Researcher: The target is a YjeF C-terminal domain-containing protein from Verrucomicrobiota, possibly just one domain of it: MLRRCKGKRLLTPHPGEMKRLFRDEQQSRGKTATKFCDRFPVTLLLKGSRTIIAERGRLLSYNTTGSPGMATGGMGDVLTGVCAALLGQGLSPYDAARVGAWLCGRAAEIAIFNGNQSERSLLPRDVLHHLGDAFKEL

The starting design is a 79-residue minibinder: MDFSKFLGEVGRKLIRAGGELSPREVFEIMKRAARRYGVSKEDVIMFVEFNLMVVRKMELSSEAENFVKDLLERVENSN

Backbone model:
């Protein structure tokens, strides 16, 4: 799970992995992410209903795009793959996480509101098909 | 076909490697994952083309662009 990229690591745990890495059930997700990054010199992408991107010394970044339809199996893997590709393109872990989360969320919105999908029918492939459309809006 | 598992496996392997993979090595990872999860060549091409668009629009290095172009060519020429 820990990853090195140009001297920094990006960590993208799903909720179960996060609990095993850092149990902090009494705090908000934002406070948990901050405490984690105070201890570990990584960029954390904390998956959830609103993805949080955290890194020591930076304000928390909350992703604003997406749809409840993304709470389907496999969407976390899509997010990981998109972020990995952005890292390979030379983006910092922090920027790769922020841009990747935004793109996946926006692609889902486009698939539902401008495409032939609903929140119930949304599949990971639909997000892929609309990544380019989402990117054009940046 | 399970495109999400394909992306997850490829993504985790690329992250684990820390940016030390060649276009050929990335291609082989993608090829094996596509075979394992039944992902079509066309879907792999679409994802790599998205990466090329990002490299160009964000004005990343010519080395990054050449890397993704090499990768795209390998995928396009694969069976």
């Amino acid at each position: 799970m820990l990853r090195r990229c140009k001297g920094k690591r990006l960590l993208t745990p799903h909720p179960g992995e996060m609990k095993r890495l850092f149990r902090d059930e009494q705090q908000s997700r934002g406070k948990t992410a901050t405490k984690f990054c105070d201890r570990f010199p990584v960029t954390l992408l904390l998956k959830g209903s609103r993805t949080i991107i955290a890194e020591r010394g930076r304000l928390l970044s909350y992703n604003t795009t997406g749809s409840p339809g993304m709470a389907t199996g496999g969407m976390g893997d899509v997010l990981t793959g998109v972020c990995a590709a952005l890292l390979g393109q030379g983006l910092s872990p922090y920027d790769a996480a922020r841009v990747g989360a935004w793109l996946c969320g926006r692609a889902a919105e486009i698939a539902i509101f401008n495409g032939n999908q609903s929140e119930r029918s949304l599949l990971p492939r639909d997000v892929l098909h609309h990544l380019g459309d989402a990117f054009k809006e940046l | 076909m399970d495109f999400s598992k394909f992306l997850g496996e490829v993504g985790r392997k690329l992250i684990r490697a820390g940016g030390e993979l060649s276009p050929r090595e990335v291609f082989e990872i993608m090829k094996r994952a596509a075979r394992r999860y039944g992902v079509s060549k066309e879907d792999v091409i679409m994802f790599v083309e998205f990466n090329l668009m990002v490299v160009r629009k964000m004005e990343l290095s010519s080395e990054a662009e050449n890397f993704v172009k090499d990768l795209l060519e390998r995928v396009e020429n694969s069976n």

How does it sit on the target?

Modeller: The prediction gives it no reliable placement. Nothing here is measured in a lab: the structures are computed, and each effect is judged by how a prediction model rates the interface.

Researcher: What does Arg16→Asp do, in the binder's first helix?

Modeller: It is predicted to be tolerated, with about the same result as the start. The binder is unplaced with either charge, so no contacts can be compared. Arg16 stays.

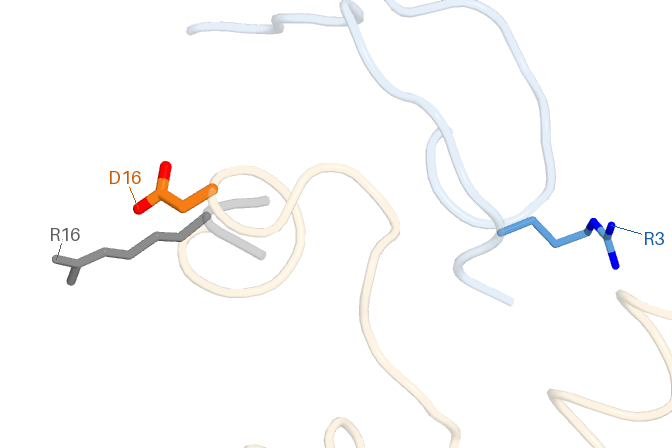
Arg16→Asp with target Arg3, showing the old side chain in gray, the new one in orange and the target in blue. The close-ups each come from a single predicted structure, whose polar contacts are dashed; the description keeps to bonds found in a majority of the models.

Researcher: And Arg16→Lys?

Modeller: Predicted binding is essentially unchanged. Lysine keeps the positive charge, and the binder still has no settled position. The starting design remains the incumbent.

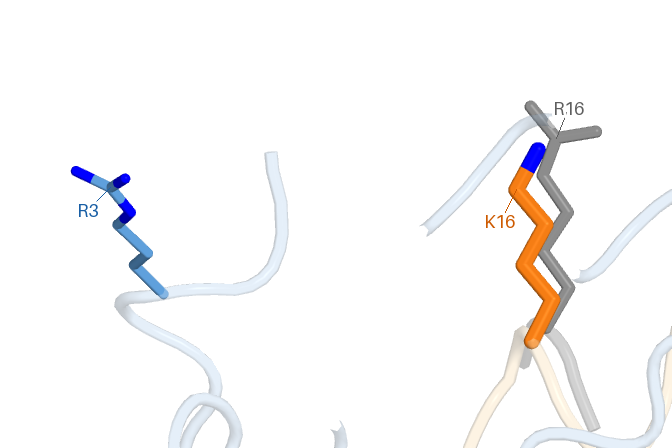
Arg16→Lys with target Arg3.

Researcher: What about Met53→Phe, in the third helix?

Modeller: That variant is inferior by the score. A rigid ring replaces a flexible chain, but neither version docks convincingly, so contacts cannot explain the drop. Met53 is kept.

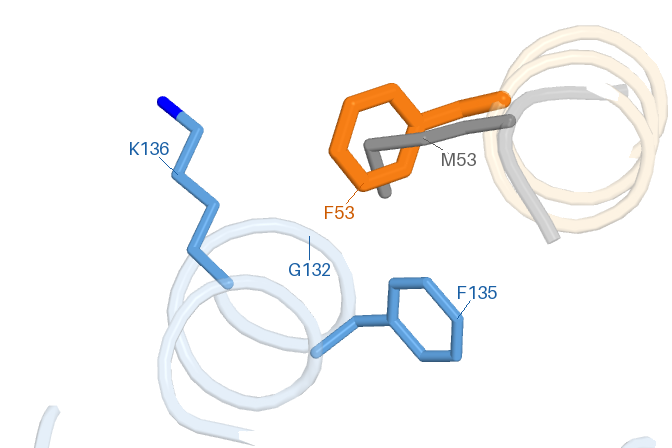
Met53→Phe with target Gly132, Phe135 and Lys136.

Researcher: How does Ile15→Glu fare, in the first helix?

Modeller: It is predicted to diminish binding and is dropped. Trading a hydrophobic side chain for a charge may remove useful nonpolar surface, though both placements are too uncertain to tell.

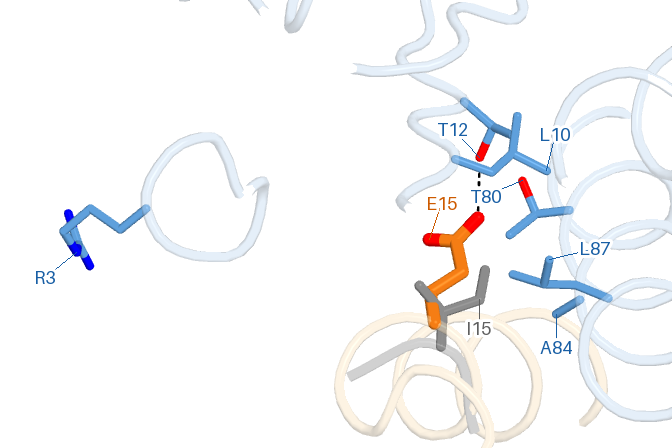
Ile15→Glu with target Arg3, Leu10, Thr12, Thr80, Ala84 and Leu87.

Researcher: And Leu7→Phe, in the same helix?

Modeller: It is about level by the score, so Leu7 stays. With no dependable pose on either side, this says little about the room available for a ring.

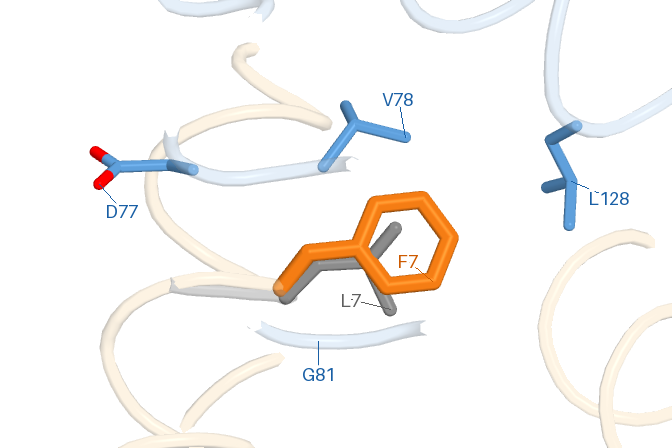
Leu7→Phe with target Asp77, Val78, Gly81 and Leu128.

Researcher: What happens with Ser4→Ala, near the start of that helix?

Modeller: Predicted binding is far stronger, and this becomes the incumbent. The binder now takes a definite position, with Ala4 against the target's Gly74 and Pro124. Glycine lets a neighbour come very close, and proline offers a nonpolar ring. I infer that a small methyl group suits this spot better than a hydroxyl needing a hydrogen-bond partner. Alanine also favors helix formation.

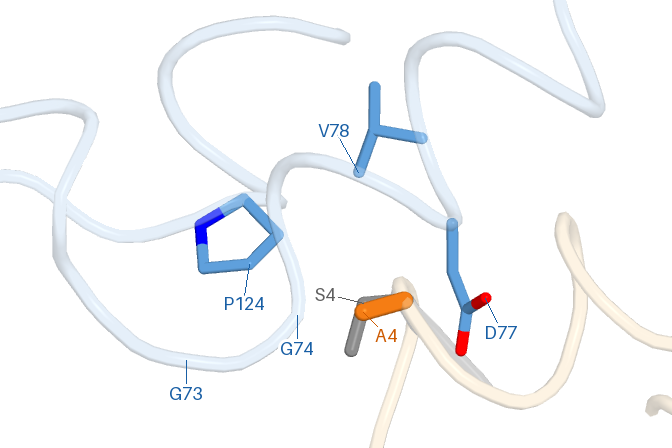
Ser4→Ala with target Gly73, Gly74, Asp77, Val78 and Pro124.

Researcher: With Ala4 in place, what does Ile15→Leu do?

Modeller: It is predicted to be advantageous and is carried forward. Ile15 touches the target's Ala84. Leu15 keeps that contact, reaches target Leu10 and makes a backbone hydrogen bond to target Arg9. Leucine branches farther from the backbone, which may help it span this nonpolar patch.

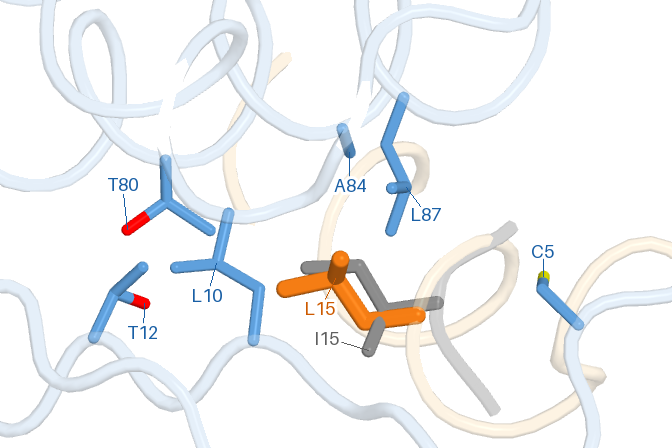
Ile15→Leu with target Cys5, Leu10, Thr12, Thr80, Ala84 and Leu87.

Researcher: What about Val54→Ile, in the third helix?

Modeller: This is expected to be a much weaker binder, so Val54 stays. Both side chains meet the target's Leu86 and Phe135. Elsewhere, though, binder Leu7 loses target Gly81, and binder Asp43 no longer rests against target Arg125 and Leu128. One extra carbon in a snug site may shift the whole binder.

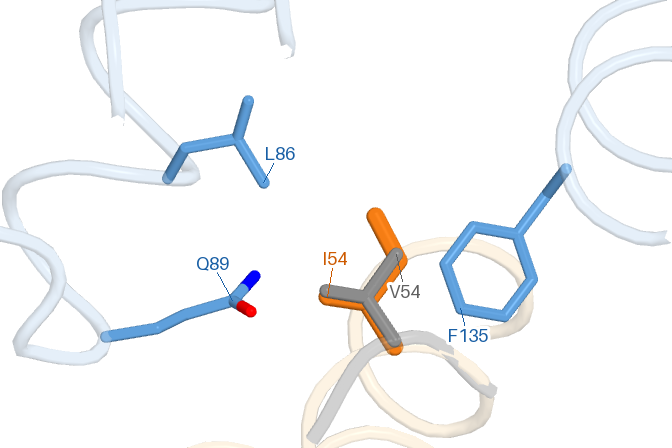
Val54→Ile with target Leu86, Gln89 and Phe135.

Researcher: And Leu7→Lys?

Modeller: It is predicted to be severely damaging and is rejected. Leu7 lies against the target's Val78 and Gly81, whereas the lysine variant cannot be placed reliably. Burying a charge on that nonpolar stretch of helix is probably too costly.

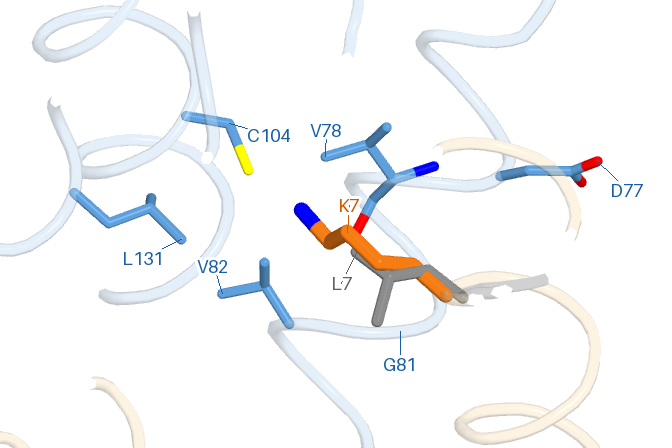
Leu7→Lys, laid onto the earlier design's pose, with target Asp77, Val78, Gly81, Val82, Cys104 and Leu131.

Researcher: How does Leu7→Phe fare on the current incumbent?

Modeller: Here predicted binding is weaker, and Leu7 is retained. The ring keeps the target's Val78 and Gly81 and adds Leu128. Binder Phe3 also gains target Arg125, and binder Asp43 a hydrogen bond to target His129. But binder Met46 loses target Leu128, and binder Phe50 loses target Leu103. The extra bulk may disturb the third helix's fit, a cost that could have been hidden while the binder was unplaced.

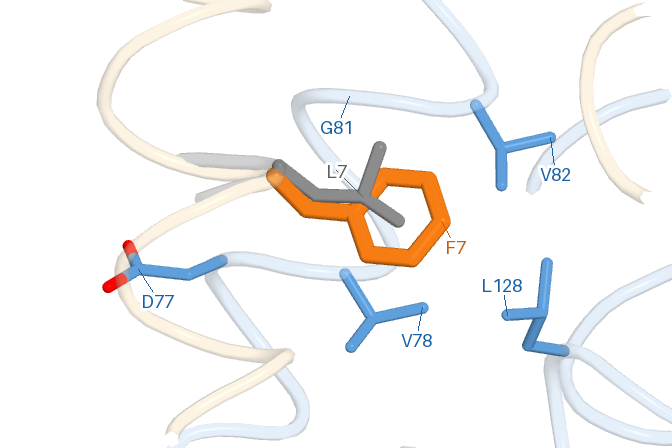
Leu7→Phe with target Asp77, Val78, Gly81, Val82 and Leu128.

Researcher: What does Leu14→Lys do, farther along the first helix?

Modeller: It is predicted to diminish binding sharply, so Leu14 stays. Leucine covers the target's Ala84, and with lysine the pose becomes uncertain. Alanine's methyl group offers nothing to offset a charge, which likely explains the loss.

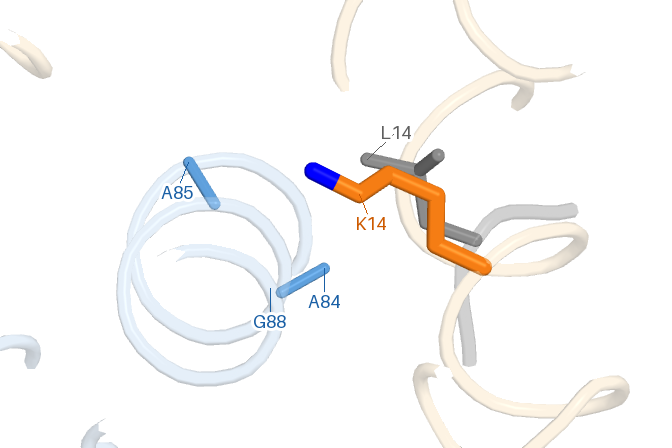
Leu14→Lys with target Ala84, Ala85 and Gly88.

Researcher: And Glu20→Asp, in the loop after that helix?

Modeller: It is predicted to be tolerated, without any gain, and the incumbent stands. Glu20 only grazes the target's Lys6, and the shorter aspartate has no consistent partner. So marginal a contact seems to contribute little.

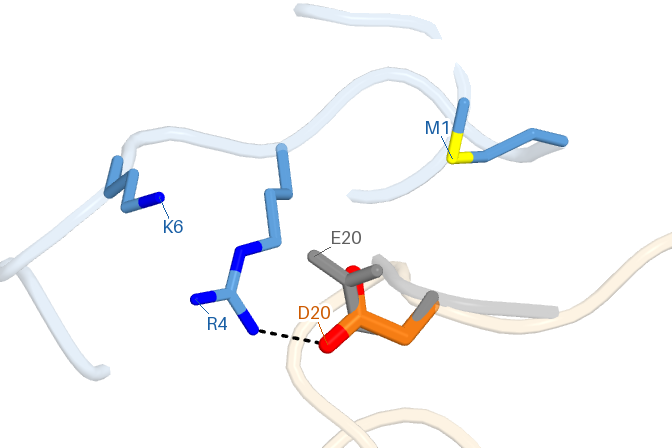
Glu20→Asp with target Met1, Arg4 and Lys6.

Researcher: What about Phe47→Lys, in the third helix?

Modeller: The variant is far inferior by the score and is discarded. Phe47 nestles among the target's Val82, Ala85, Leu128 and Leu131, and with lysine the binder loses its defined position. A slender, charged chain presumably cannot replace a broad ring in that hydrophobic pocket.

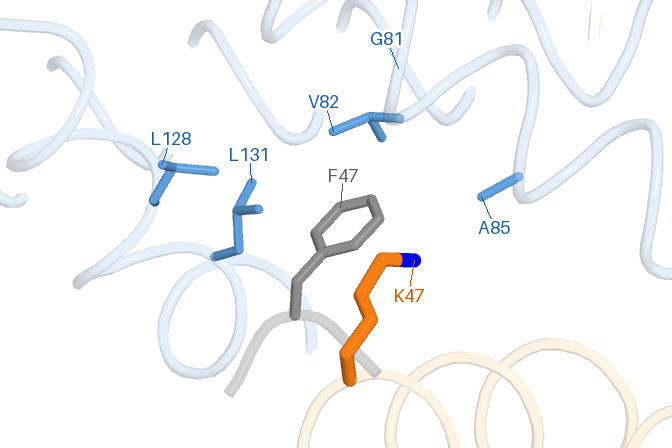
Phe47→Lys with target Gly81, Val82, Ala85, Leu128 and Leu131.

Researcher: How does Leu15→Phe turn out?

Modeller: Predicted binding is much weaker, so Leu15 remains. Leucine contacts the target's Leu10 and Ala84 and has the backbone bond to Arg9, while phenylalanine leaves no trustworthy pose. Alongside the glutamate and isoleucine results, this suggests the site needs both nonpolar character and the right shape, with a ring too bulky.

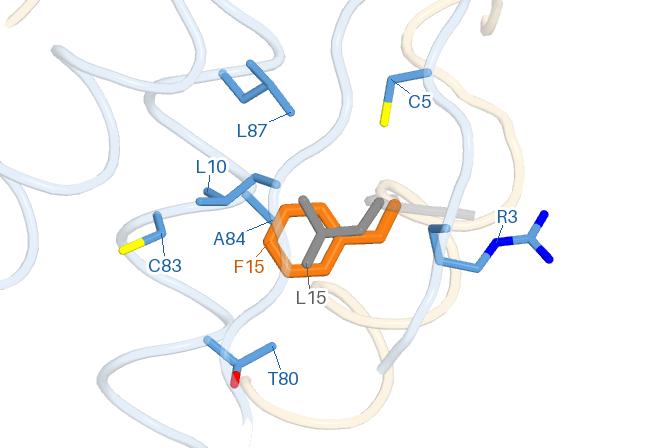
Leu15→Phe with target Arg3, Cys5, Leu10, Thr80, Cys83, Ala84 and Leu87.

Researcher: And Ala4→Asn?

Modeller: It is predicted to be highly damaging, and Ala4 is kept. Alanine's fit against the target's Gly74 and Pro124 gives way to an uncertain placement. Asparagine is larger and, like the original serine, polar, and both traits may be unwelcome at such close quarters.

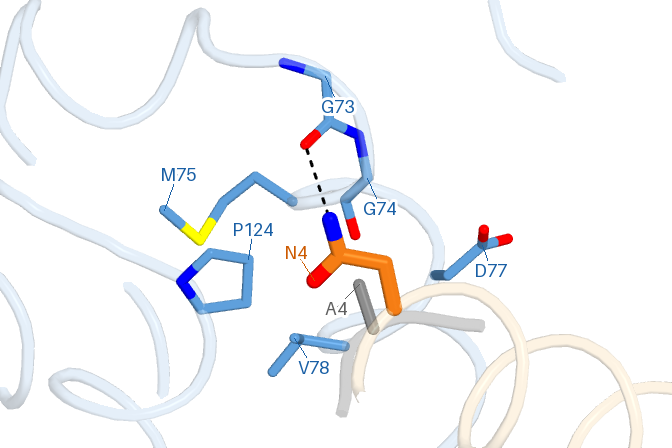
Ala4→Asn with target Gly73, Gly74, Met75, Asp77, Val78 and Pro124.

Researcher: What does Phe3→Val do, one residue earlier?

Modeller: It is predicted to boost binding, making it the new incumbent. Phe3 touches the target's Leu128, while Val3 touches both Leu128 and Arg125. Binder Asp43 gains a hydrogen bond to target His129, and binder Met53 reaches target Lys136. Meanwhile binder Leu7, Met46 and Phe50 lose target Gly81, Leu128 and Gly132, respectively. The smaller side chain may let the helices settle more comfortably. The hydrogen bond alone is an unlikely explanation, since it also appears with Leu7→Phe.

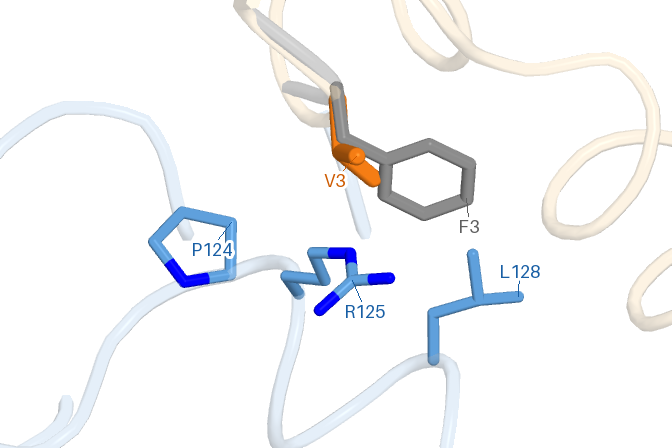
Phe3→Val with target Pro124, Arg125 and Leu128.

Researcher: What about Ala4→Lys on that design?

Modeller: I expect a far weaker binder from the prediction, so Ala4 stays. Lysine still touches the target's Gly74 and Pro124, so the contacts do not account for the drop. Still, serine, asparagine and lysine all trail alanine, which points to a need for something small and nonpolar.

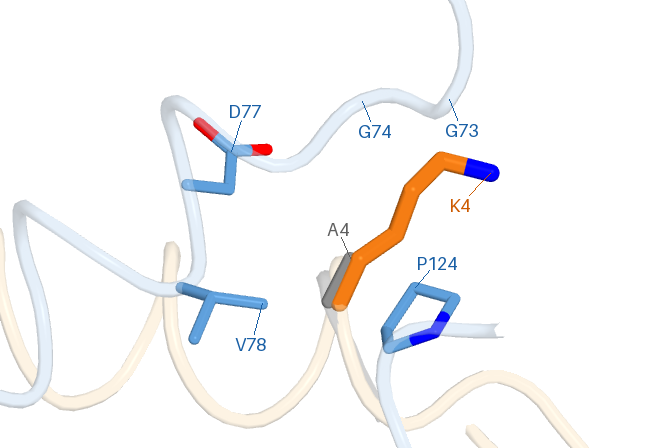
Ala4→Lys with target Gly73, Gly74, Asp77, Val78 and Pro124.

Researcher: And Phe50→Leu, in the third helix?

Modeller: Predicted binding is considerably weaker, and Phe50 is retained. The ring spans the target's Leu103, Leu131 and Phe135, but leucine reaches only Leu131. Binder Asp43 also stops leaning on target Arg125. Leucine is hydrophobic, yet apparently too small to fill this pocket.

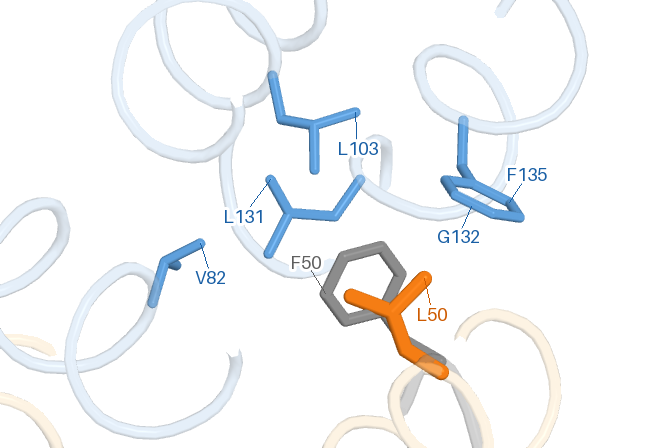
Phe50→Leu with target Val82, Leu103, Leu131, Gly132 and Phe135.

Researcher: What happens with Phe67→Met, in the fourth helix?

Modeller: Predicted binding is about the same, and the incumbent holds. Neither side chain has a persistent contact with the target, which fits a position outside the interface.

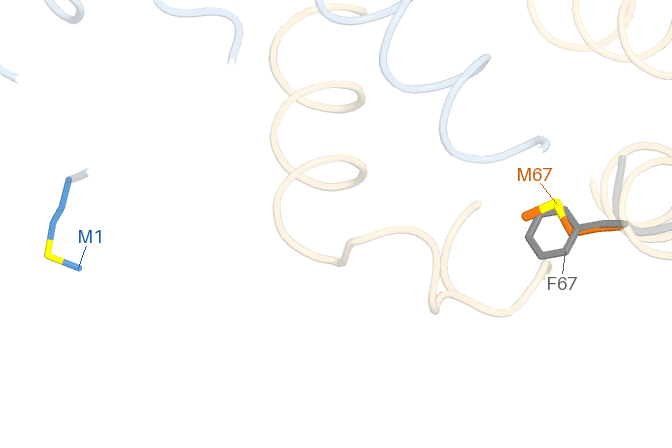
Phe67→Met with target Met1.

Researcher: Which design is best overall?

Modeller: The one carrying Phe3→Val + Ser4→Ala + Ile15→Leu. It is far superior to the start by the score, and its interface is predicted with confidence.

Its sequence is: MDVAKFLGEVGRKLLRAGGELSPREVFEIMKRAARRYGVSKEDVIMFVEFNLMVVRKMELSSEAENFVKDLLERVENSN

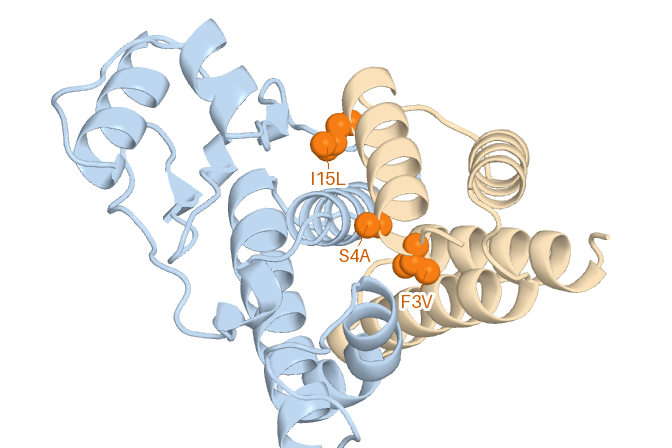
The whole final complex, with the target in pale blue, the binder in pale orange and the side chains that differ from the start as orange spheres.

Researcher: So what does this target want from a binder?

Modeller: The predictions favor two helices laid on a largely hydrophobic surface, with each side chain sized to its site. In the binder's first helix, that means compact Val3 by target Arg125 and Leu128, and tiny Ala4 against target Gly74 and Pro124. Leucines suit positions 7, 14 and 15, covering target Val78, Ala84 and Leu10.

The third helix supplies the large rings. Phe47 sits among target Val82, Ala85, Leu128 and Leu131, and Phe50 spans target Leu103, Leu131 and Phe135. Beside them, the smaller Val54 meets target Leu86 and Phe135.

Polar contacts accompany this core: binder Arg12 forms a salt bridge with target Asp77, binder Asp43 pairs with target Arg125 and His129, and binder Asn51 hydrogen-bonds to target Gln89. No variant changes those binder residues, so their importance is untested.

The predictions disfavor polar side chains at binder position 4, lysine at 7, 14 or 47, extra bulk at 7, 15 or 54, and leucine in place of the ring at 50. Positions 20 and 67 tolerate the substitutions tried, while the sites at the core appear to need a close match in both size and chemistry.